# Reshaping a nanobody against a Cutibacterium avidum DUF1801 protein

The target is a DUF1801 domain-containing protein from Cutibacterium avidum, and the sequence used may be one domain of it. Its binding site consists mostly of loops and strands, with tryptophans set among lysines and arginines. All structures and outcomes here are computed, and none is measured in the laboratory.

Target sequence: MSDLLNETLRTHPNLVLVWKWNMPMLTDHGSFIASWSASAKHLALAFEAATLDAFTERIIDEGYTRSKKMWQVRWDQPVPWPLIDDMLGHAIEAKKDCTTFWAR

Starting nanobody: EVKLVESGGGLVQPGGSLRLSCAASGSTDILFIMGWYRQTPGKQRDLVADIAYGGYAYYGDSVKGRFTISRDNTKNTVYLQMNSLKPEDTAVYYCYGVDDYFRSYWGQGTQVTVSS

Predicted structure:
């Protein structure tokens, strides 16, 4: 968990970590970009629907699973940094002019 | 799909109270987050308050201690009790909701005017 956060903030230094609704959330200009959680079996990464929908085929093709707002990386799988970075970049660009926490 | 309908706006004197309601329809799923933004002409929408399904509530600094947000999950409805109203609270109040897919929805807005 912390290694994922540290690498994310290193490659996307304008993102700000906040805690809302008992969840760690990465924001840009006060607007939601991504969140994640951990369980015994996997890491789950949540994005807004538009971003997750745009990457669903790639998530599946790279061997991972998607549920509603998140996709999952089992702890025995490699962390797919190129995919994570592309999804973050997509969300940051899509939200660059957004002034609310959630998309309008 | 999901539609949000605000009610309870109106004209009130300074120091007065109003209660806003917003009901979500068009889905059987309970929204993850429901809440309120407000907007004055020529300005961006500002967060007033929101509340997650589990009851975690957050408030904008200018309304803390005066406004209370609550929700009734059986009715998919959020309420905003606004006490000690000031002229600065005059705005259009927009309901919003976020579903389990992190998709956001916005109401049409209801006018609140605080004036003597």
């Amino acid at each position: 968990m912390s290694d994922l956060l540290n690498e994310t903030l290193r490659t996307h230094p304008n993102l700000v970590l906040v805690w809302k609704w008992n969840m760690p959330m990465l924001t840009d200009h006060g607007s939601f970009i991504a969140s994640w959680s951990a369980s015994a079996k996997h890491l789950a990464l949540a994005f807004e629907a538009a971003t997750l929908d745009a990457f669903t085929e790639r998530i599946i093709d790279e061997g991972y699973t998607r549920s509603k707002k998140m996709w999952q990386v089992r702890w025995d799988q490699p962390v797919p940094w190129p995919l994570i970075d592309d999804m973050l970049g997509h969300a940051i660009e899509a939200k660059k002019d957004c002034t609310t926490f959630w998309a309008r | 799909e999901v539609k949000l309908v605000e009610s309870g706006g109106g004209l009130v004197q300074p120091g007065g109270s109003l209660r806003l309601s917003c009901a979500a329809s068009g889905s059987t799923d309970i929204l993850f987050i429901m809440g309120w933004y407000r907007q004055t002409p020529g300005k961006q929408r500002d967060l007033v308050a929101d509340i997650a399904y589990g009851g975690y509530a957050y408030y904008g600094d200018s309304v803390k201690g005066r406004f209370t947000i609550s929700r009734d999950n059986t009715k998919n409805t959020v309420y905003l009790q606004m006490n000690s109203l000031k002229p600065e609270d005059t705005a259009v109040y927009y309901c919003y909701g976020v579903d389990d897919y992190f998709r956001s929805y916005w109401g049409q807005g209801t006018q609140v005017t605080v004036s003597s």

Numbering is sequential along each chain and follows no antibody scheme. The nanobody's I33 and CDR2 residues meet target W21, while its CDR3 lies against target W102, A49 and K68. Each mutant is compared with the baseline, the best design so far, which it replaces only if it does better.

## I33V, A57T, Y58D and F102L

Together, I33V, A57T, Y58D and F102L leave predicted affinity about level. In CDR1, V33 keeps target W21 but loses W102, and CDR2 position 57 makes no steady contact before or after. Nearby, D58 trades tyrosine's contacts with target K20 and W21 for a salt bridge to K20. In CDR3, L102 no longer reaches target A46 and F47. Gains and losses may cancel.

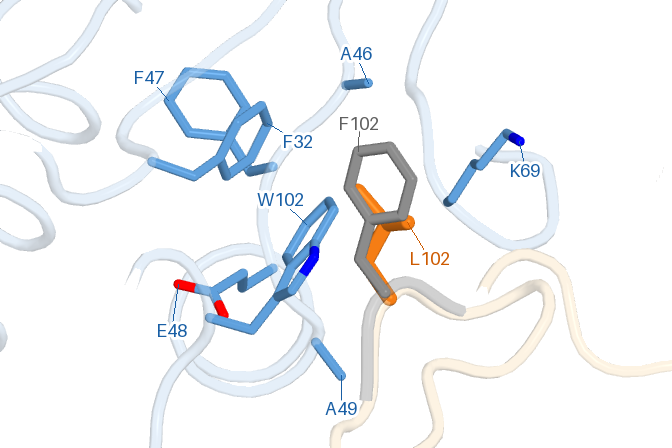
F102L near target F32, A46, F47 and W102, with the old side chain gray, the new one orange and target residues blue. Dashes in these pictures mark polar contacts in a single prediction; the description keeps to bonds found in a majority of the models.

## D100W and S104L

With D100W and S104L in CDR3, predicted affinity falls. The mutant has no reliable modelled placement, so only the old contacts offer clues. Binder D100 forms a salt bridge with target K68, which tryptophan cannot do, and leucine lacks the hydroxyl that lets S104 hydrogen-bond to the backbone of target A103.

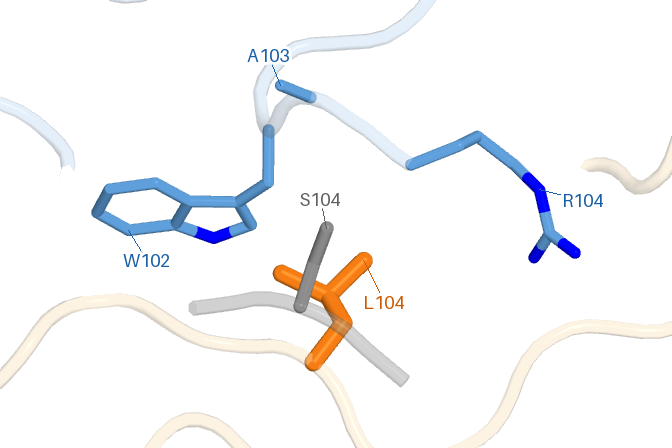
S104L beside target W102, A103 and R104.

## Y96W and F102L

Pairing Y96W with F102L lowers predicted affinity, again without a dependable model of the complex. Both original CDR3 residues touch target W102. Since F102L also appears in the earlier neutral mutant, suspicion falls on the bulkier tryptophan, though it is not tested alone.

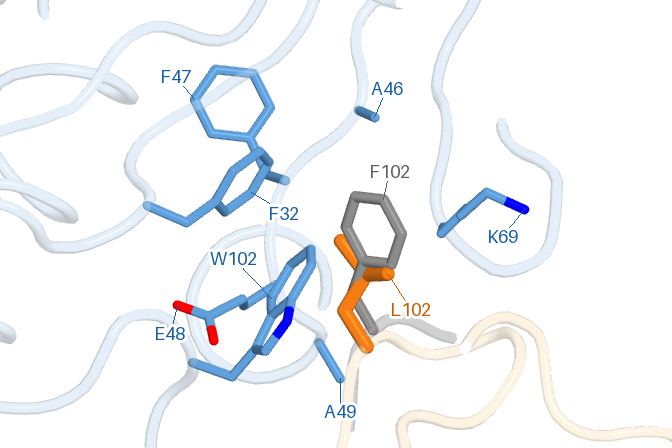
F102L among target F32, F47, K69 and W102.

## Y56I and S104P

Y56I and S104P raise predicted affinity, and this mutant becomes the baseline. In CDR2, I56 keeps tyrosine's contact with target W21 but drops N22. P104 gives up serine's hydrogen bond and rests against target W102 and A103, where its ring may add nonpolar contact and stiffen CDR3. Elsewhere, binder F32 gains target M23, while binder D50 loses W21.

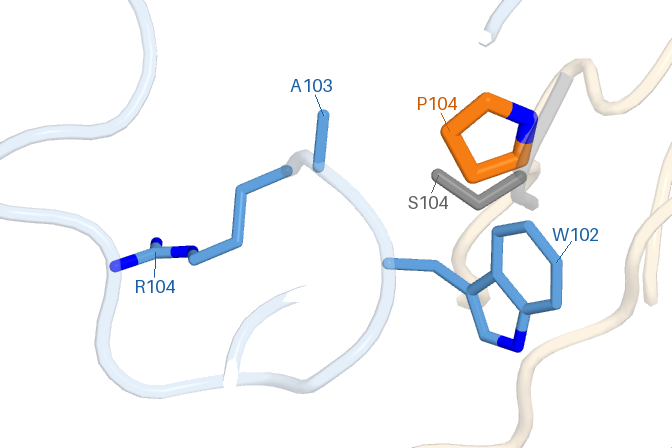
S104P next to target W102, A103 and R104.

## Y58S and Y96G

After Y58S and Y96G, predicted affinity falls sharply and the binder's position is uncertain. Y58 lies against target K20 and W21, and Y96 against target W102. Removing both rings probably strips too much cover from the two tryptophans.

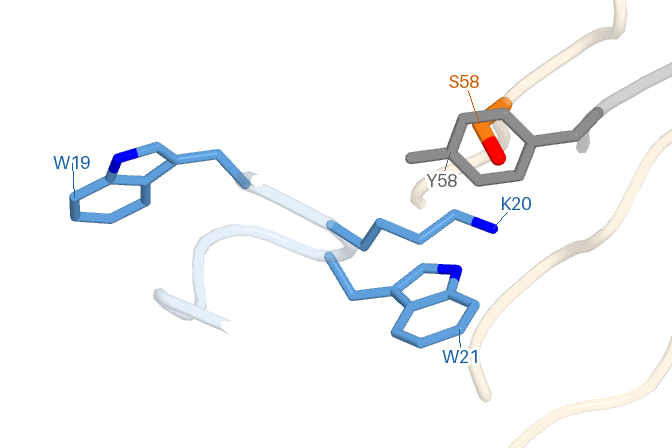
Y58S near target W19, K20 and W21.

## F32V and R103T

F32V with R103T brings a steep fall in predicted affinity and no trustworthy complex. Binder F32, in CDR1, touches target M23, and R103, in CDR3, touches target A49 and forms a salt bridge with target D53. The shorter replacements may not reach these partners, and threonine has no charge.

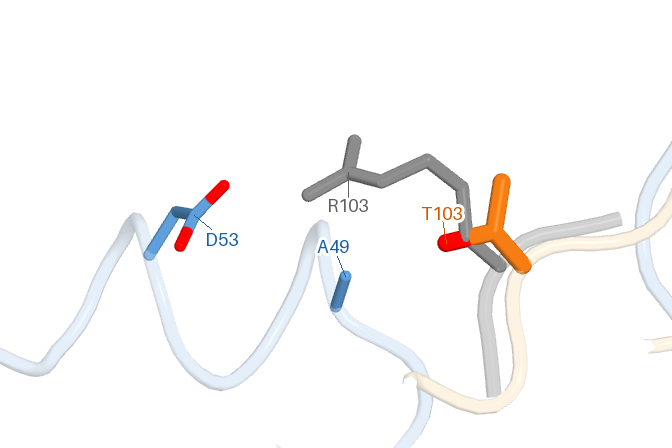
R103T with target A49 and D53.

## I56L and Y58V

When I56L and Y58V enter CDR2, predicted affinity falls. L56 adds contact with target N22, and binder D50 regains W21. However, V58 only grazes target W21, losing tyrosine's hydrogen bond to its backbone and the contact with K20. That loss is the likelier cause.

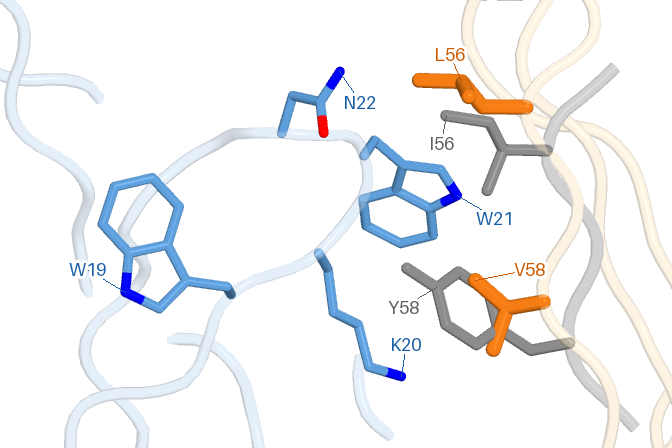
Y58V and I56L beside target K20, W21 and N22.

## D100E, Y101R, F102P and R103K

Rewriting CDR3 with D100E, Y101R, F102P and R103K cuts predicted affinity severely, leaving no credible binding mode. In the baseline, this stretch spans target K68, A49 and D53, with F102 nestled among target F32, F47 and W102. Proline removes that aromatic ring and constrains the backbone, a plausible cause, but the substitutions cannot be separated.

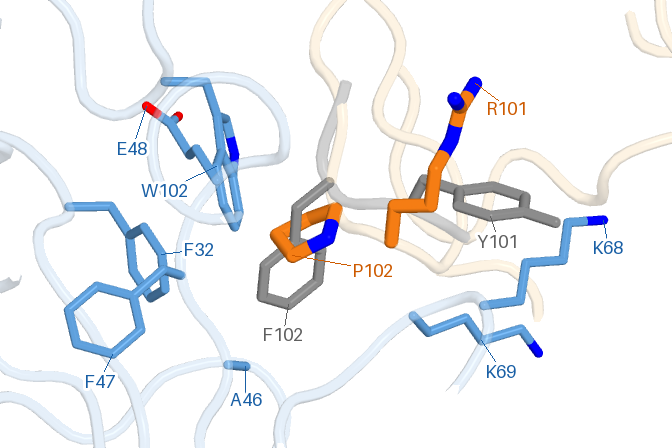
F102P and Y101R near target F32, F47, K68 and W102.

## I56Y and R103E

Under I56Y and R103E, predicted affinity falls steeply, and the complex cannot be modelled with confidence. Tyrosine at 56, beside target W21, is tolerated in the starting design. The charge reversal is therefore more suspect, since glutamate could repel target D53, the arginine's partner.

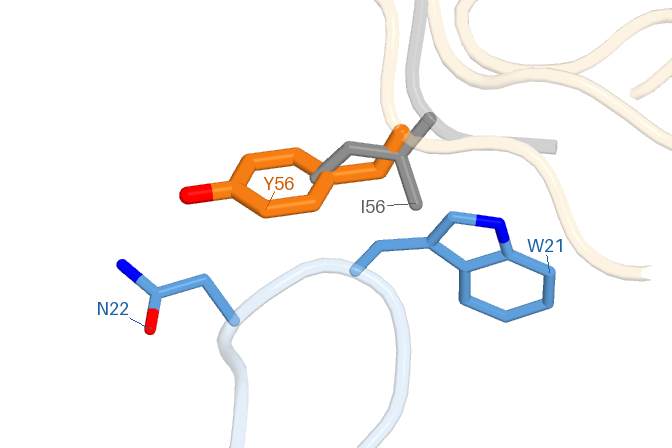
I56Y alongside target W21 and N22.

## I33V and Y58D

Applied without A57T and F102L, I33V and Y58D make predicted affinity rise, giving a new baseline. V33 touches target W102 as well as W21, whereas I33 here reaches only W21. D58 replaces tyrosine's contacts with a salt bridge to target K20, and binder D50 recovers its hydrogen bond to W21. Aspartate's charge may offset the lost ring in a way serine and valine cannot.

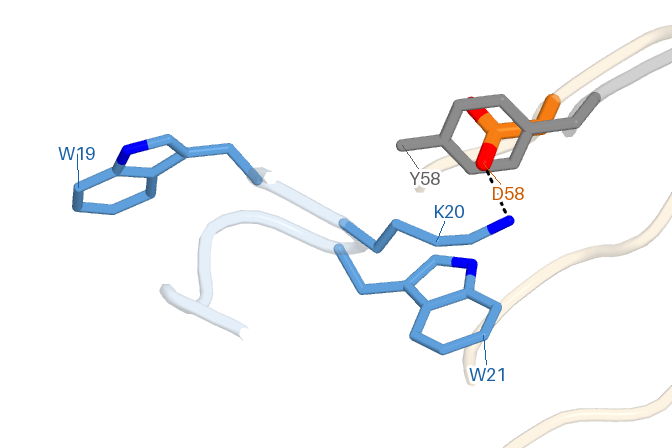
Y58D facing target W19, K20 and W21.

## D58Y and F102L

D58Y plus F102L reduces predicted affinity. Y58 restores the ring contacts with target K20 and W21 at the expense of the salt bridge, and L102 loses target A46. Binder V33 also slips off target W102, and D50 loses its hydrogen bond, suggesting a looser fit overall.

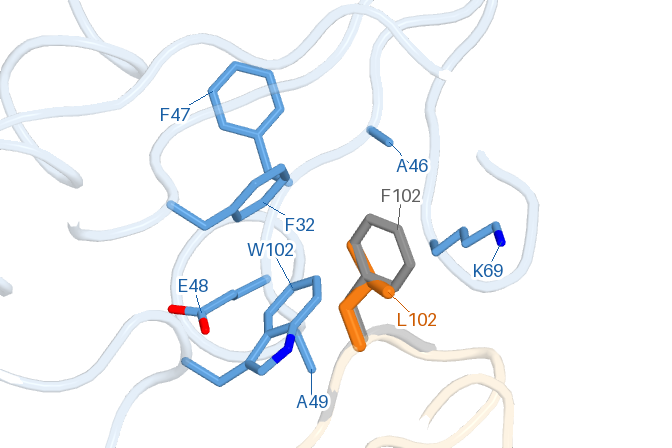
F102L surrounded by target F32, A46, F47 and W102.

## Y96L and F102Y

With Y96L and F102Y, predicted affinity holds steady, so neither is kept. L96 still meets target W102, suggesting that position 96 needs no ring. Y102 retains phenylalanine's contacts except target E48. Binder V33 loses target W102, and framework Y37 loses a hydrogen bond to the backbone of target F101, at no evident net cost.

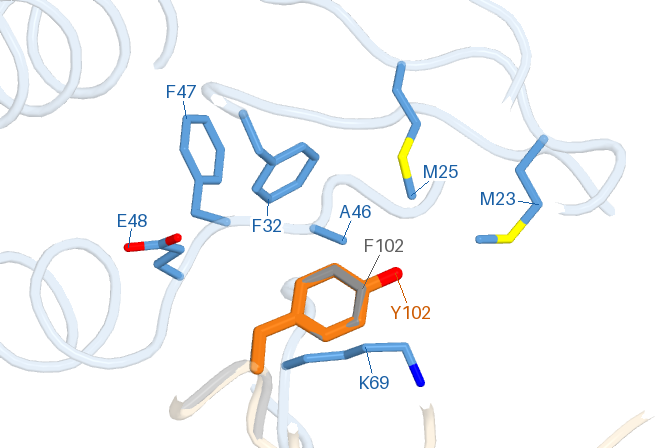
F102Y near target F32, A46, F47 and K69.

## A52I and D100E

The substitutions A52I and D100E send predicted affinity down. In CDR2, I52 touches target W21 as alanine does, and E100 preserves the salt bridge to target K68. The contacts do not explain the fall.

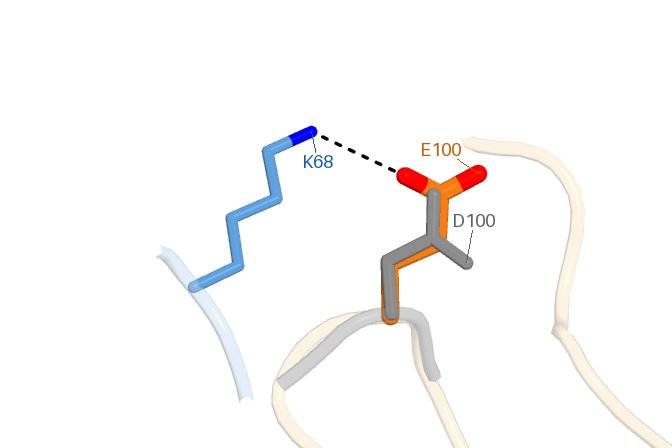
D100E beside target K68.

## L31W, Y96I, D99T and Y101R

Combining L31W, Y96I, D99T and Y101R lifts predicted affinity, and all four enter the baseline. Binder positions 31 (CDR1) and 99 (CDR3) have no steady target contact before or after. I96 maintains contact with target W102. R101 stays against target K68, but loses tyrosine's backbone hydrogen bond with A49 and approaches the similarly charged target R66. Binder Y37 also loses its hydrogen bond. These contacts do not account for the gain, and no single substitution can be credited.

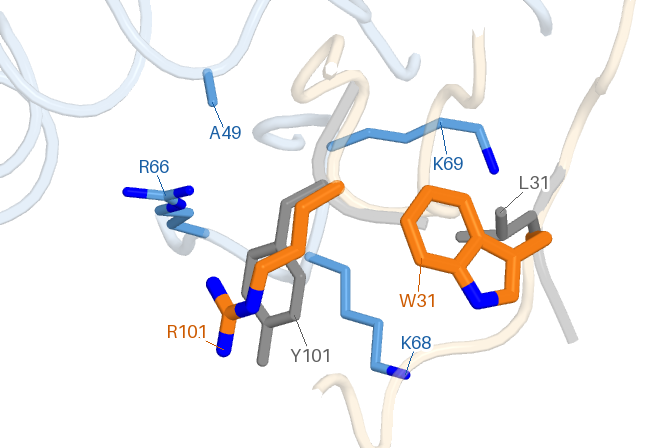
Y101R and L31W with target A49, R66, K68 and K69.

## D58Y and F102Y

D58Y and F102Y produce no clear shift in predicted affinity. Y102 keeps all of phenylalanine's contacts, and Y58 exchanges the salt bridge for ring contacts with target K20 and W21. Those may compensate for binder D50 leaving target W21 and V33 leaving target W102.

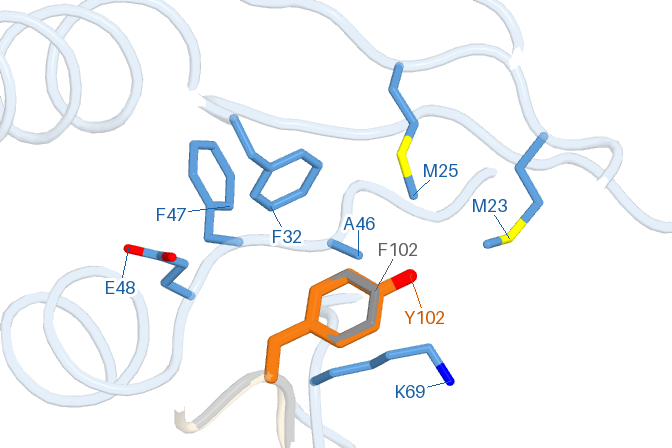
F102Y amid target F32, A46, F47 and E48.

## R101Y and F102R

On introducing R101Y and F102R, predicted affinity falls. Y101 adds contacts with target A49 and K69 and hydrogen bonds to target D53 and R66. R102, however, loses target F32 and K69, and binder V33, D50 and D100 each shed a contact. A charged side chain probably suits this largely nonpolar pocket poorly.

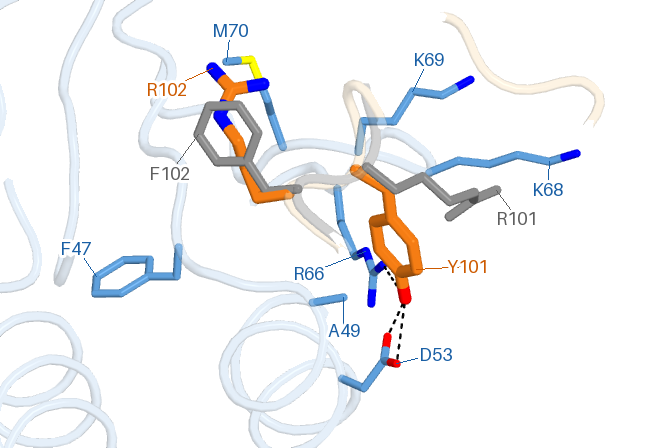
F102R and R101Y near target F47, A49, D53, R66 and K69.

## V33I and D58Y

Reverting both positions with V33I and D58Y leaves predicted affinity essentially unchanged, and the baseline stays. I33 loses target W102, Y58 swaps the K20 salt bridge for its former contacts, and binder D50 loses its hydrogen bond to target W21. The earlier benefit of valine and aspartate thus seems to depend on the surrounding sequence.

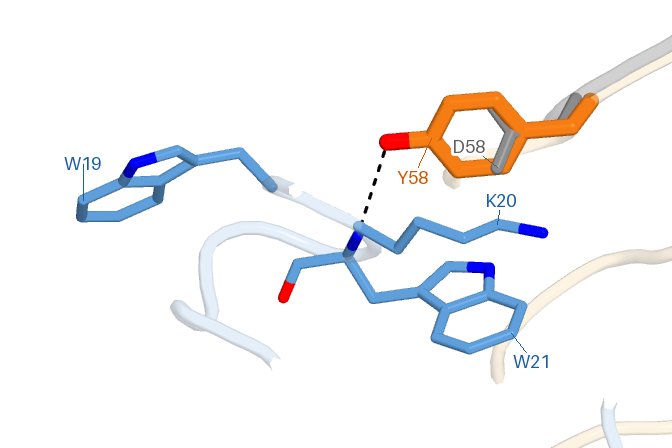
D58Y close to target W19, K20 and W21.

## The resulting design

The best design carries L31W, I33V, Y56I, Y58D, Y96I, D99T, Y101R and S104P. Its predicted affinity is far above that of the start, although the modelled interface is only moderately confident.

Final nanobody: EVKLVESGGGLVQPGGSLRLSCAASGSTDIWFVMGWYRQTPGKQRDLVADIAYGGIADYGDSVKGRFTISRDNTKNTVYLQMNSLKPEDTAVYYCIGVTDRFRPYWGQGTQVTVSS

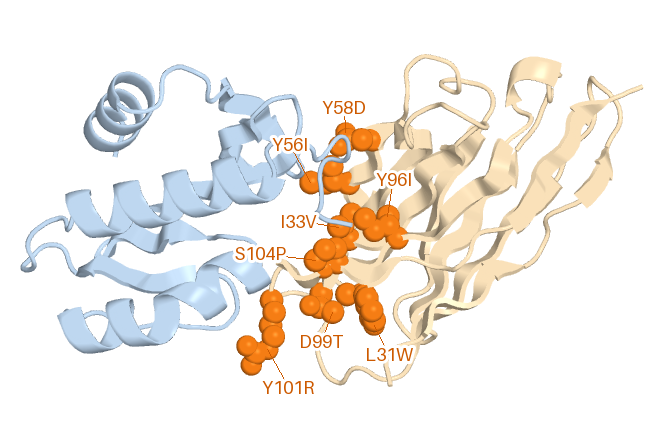
The whole final complex, with the target pale blue, the binder pale orange and side chains that differ from the start as orange spheres.

## What this target wants from a binder

The predictions favor nonpolar cover for target W21 and W102, supplied by binder F32, V33, A52, I56, I96, V98 and P104. At binder position 102 they favor phenylalanine or tyrosine, filling the pocket around target F32, A46 and F47. Framework Y37 and W106 extend the interface to target T100.

Acidic residues meet the target's lysines in the final model: binder D50 and D58 pair with K20, and D29 and D100 with K68. Tyrosine can also serve at 58. Binder R103, beside target A49, appears worth keeping, since every mutant that replaces it fares far worse, although its salt bridge to target D53 is absent from the final model.

The predictions discourage serine or valine at binder position 58, glycine or tryptophan at 96, larger residues at 52 and 100, and proline, arginine or probably leucine at 102. Each is tested alongside other substitutions, so these cautions remain inferences.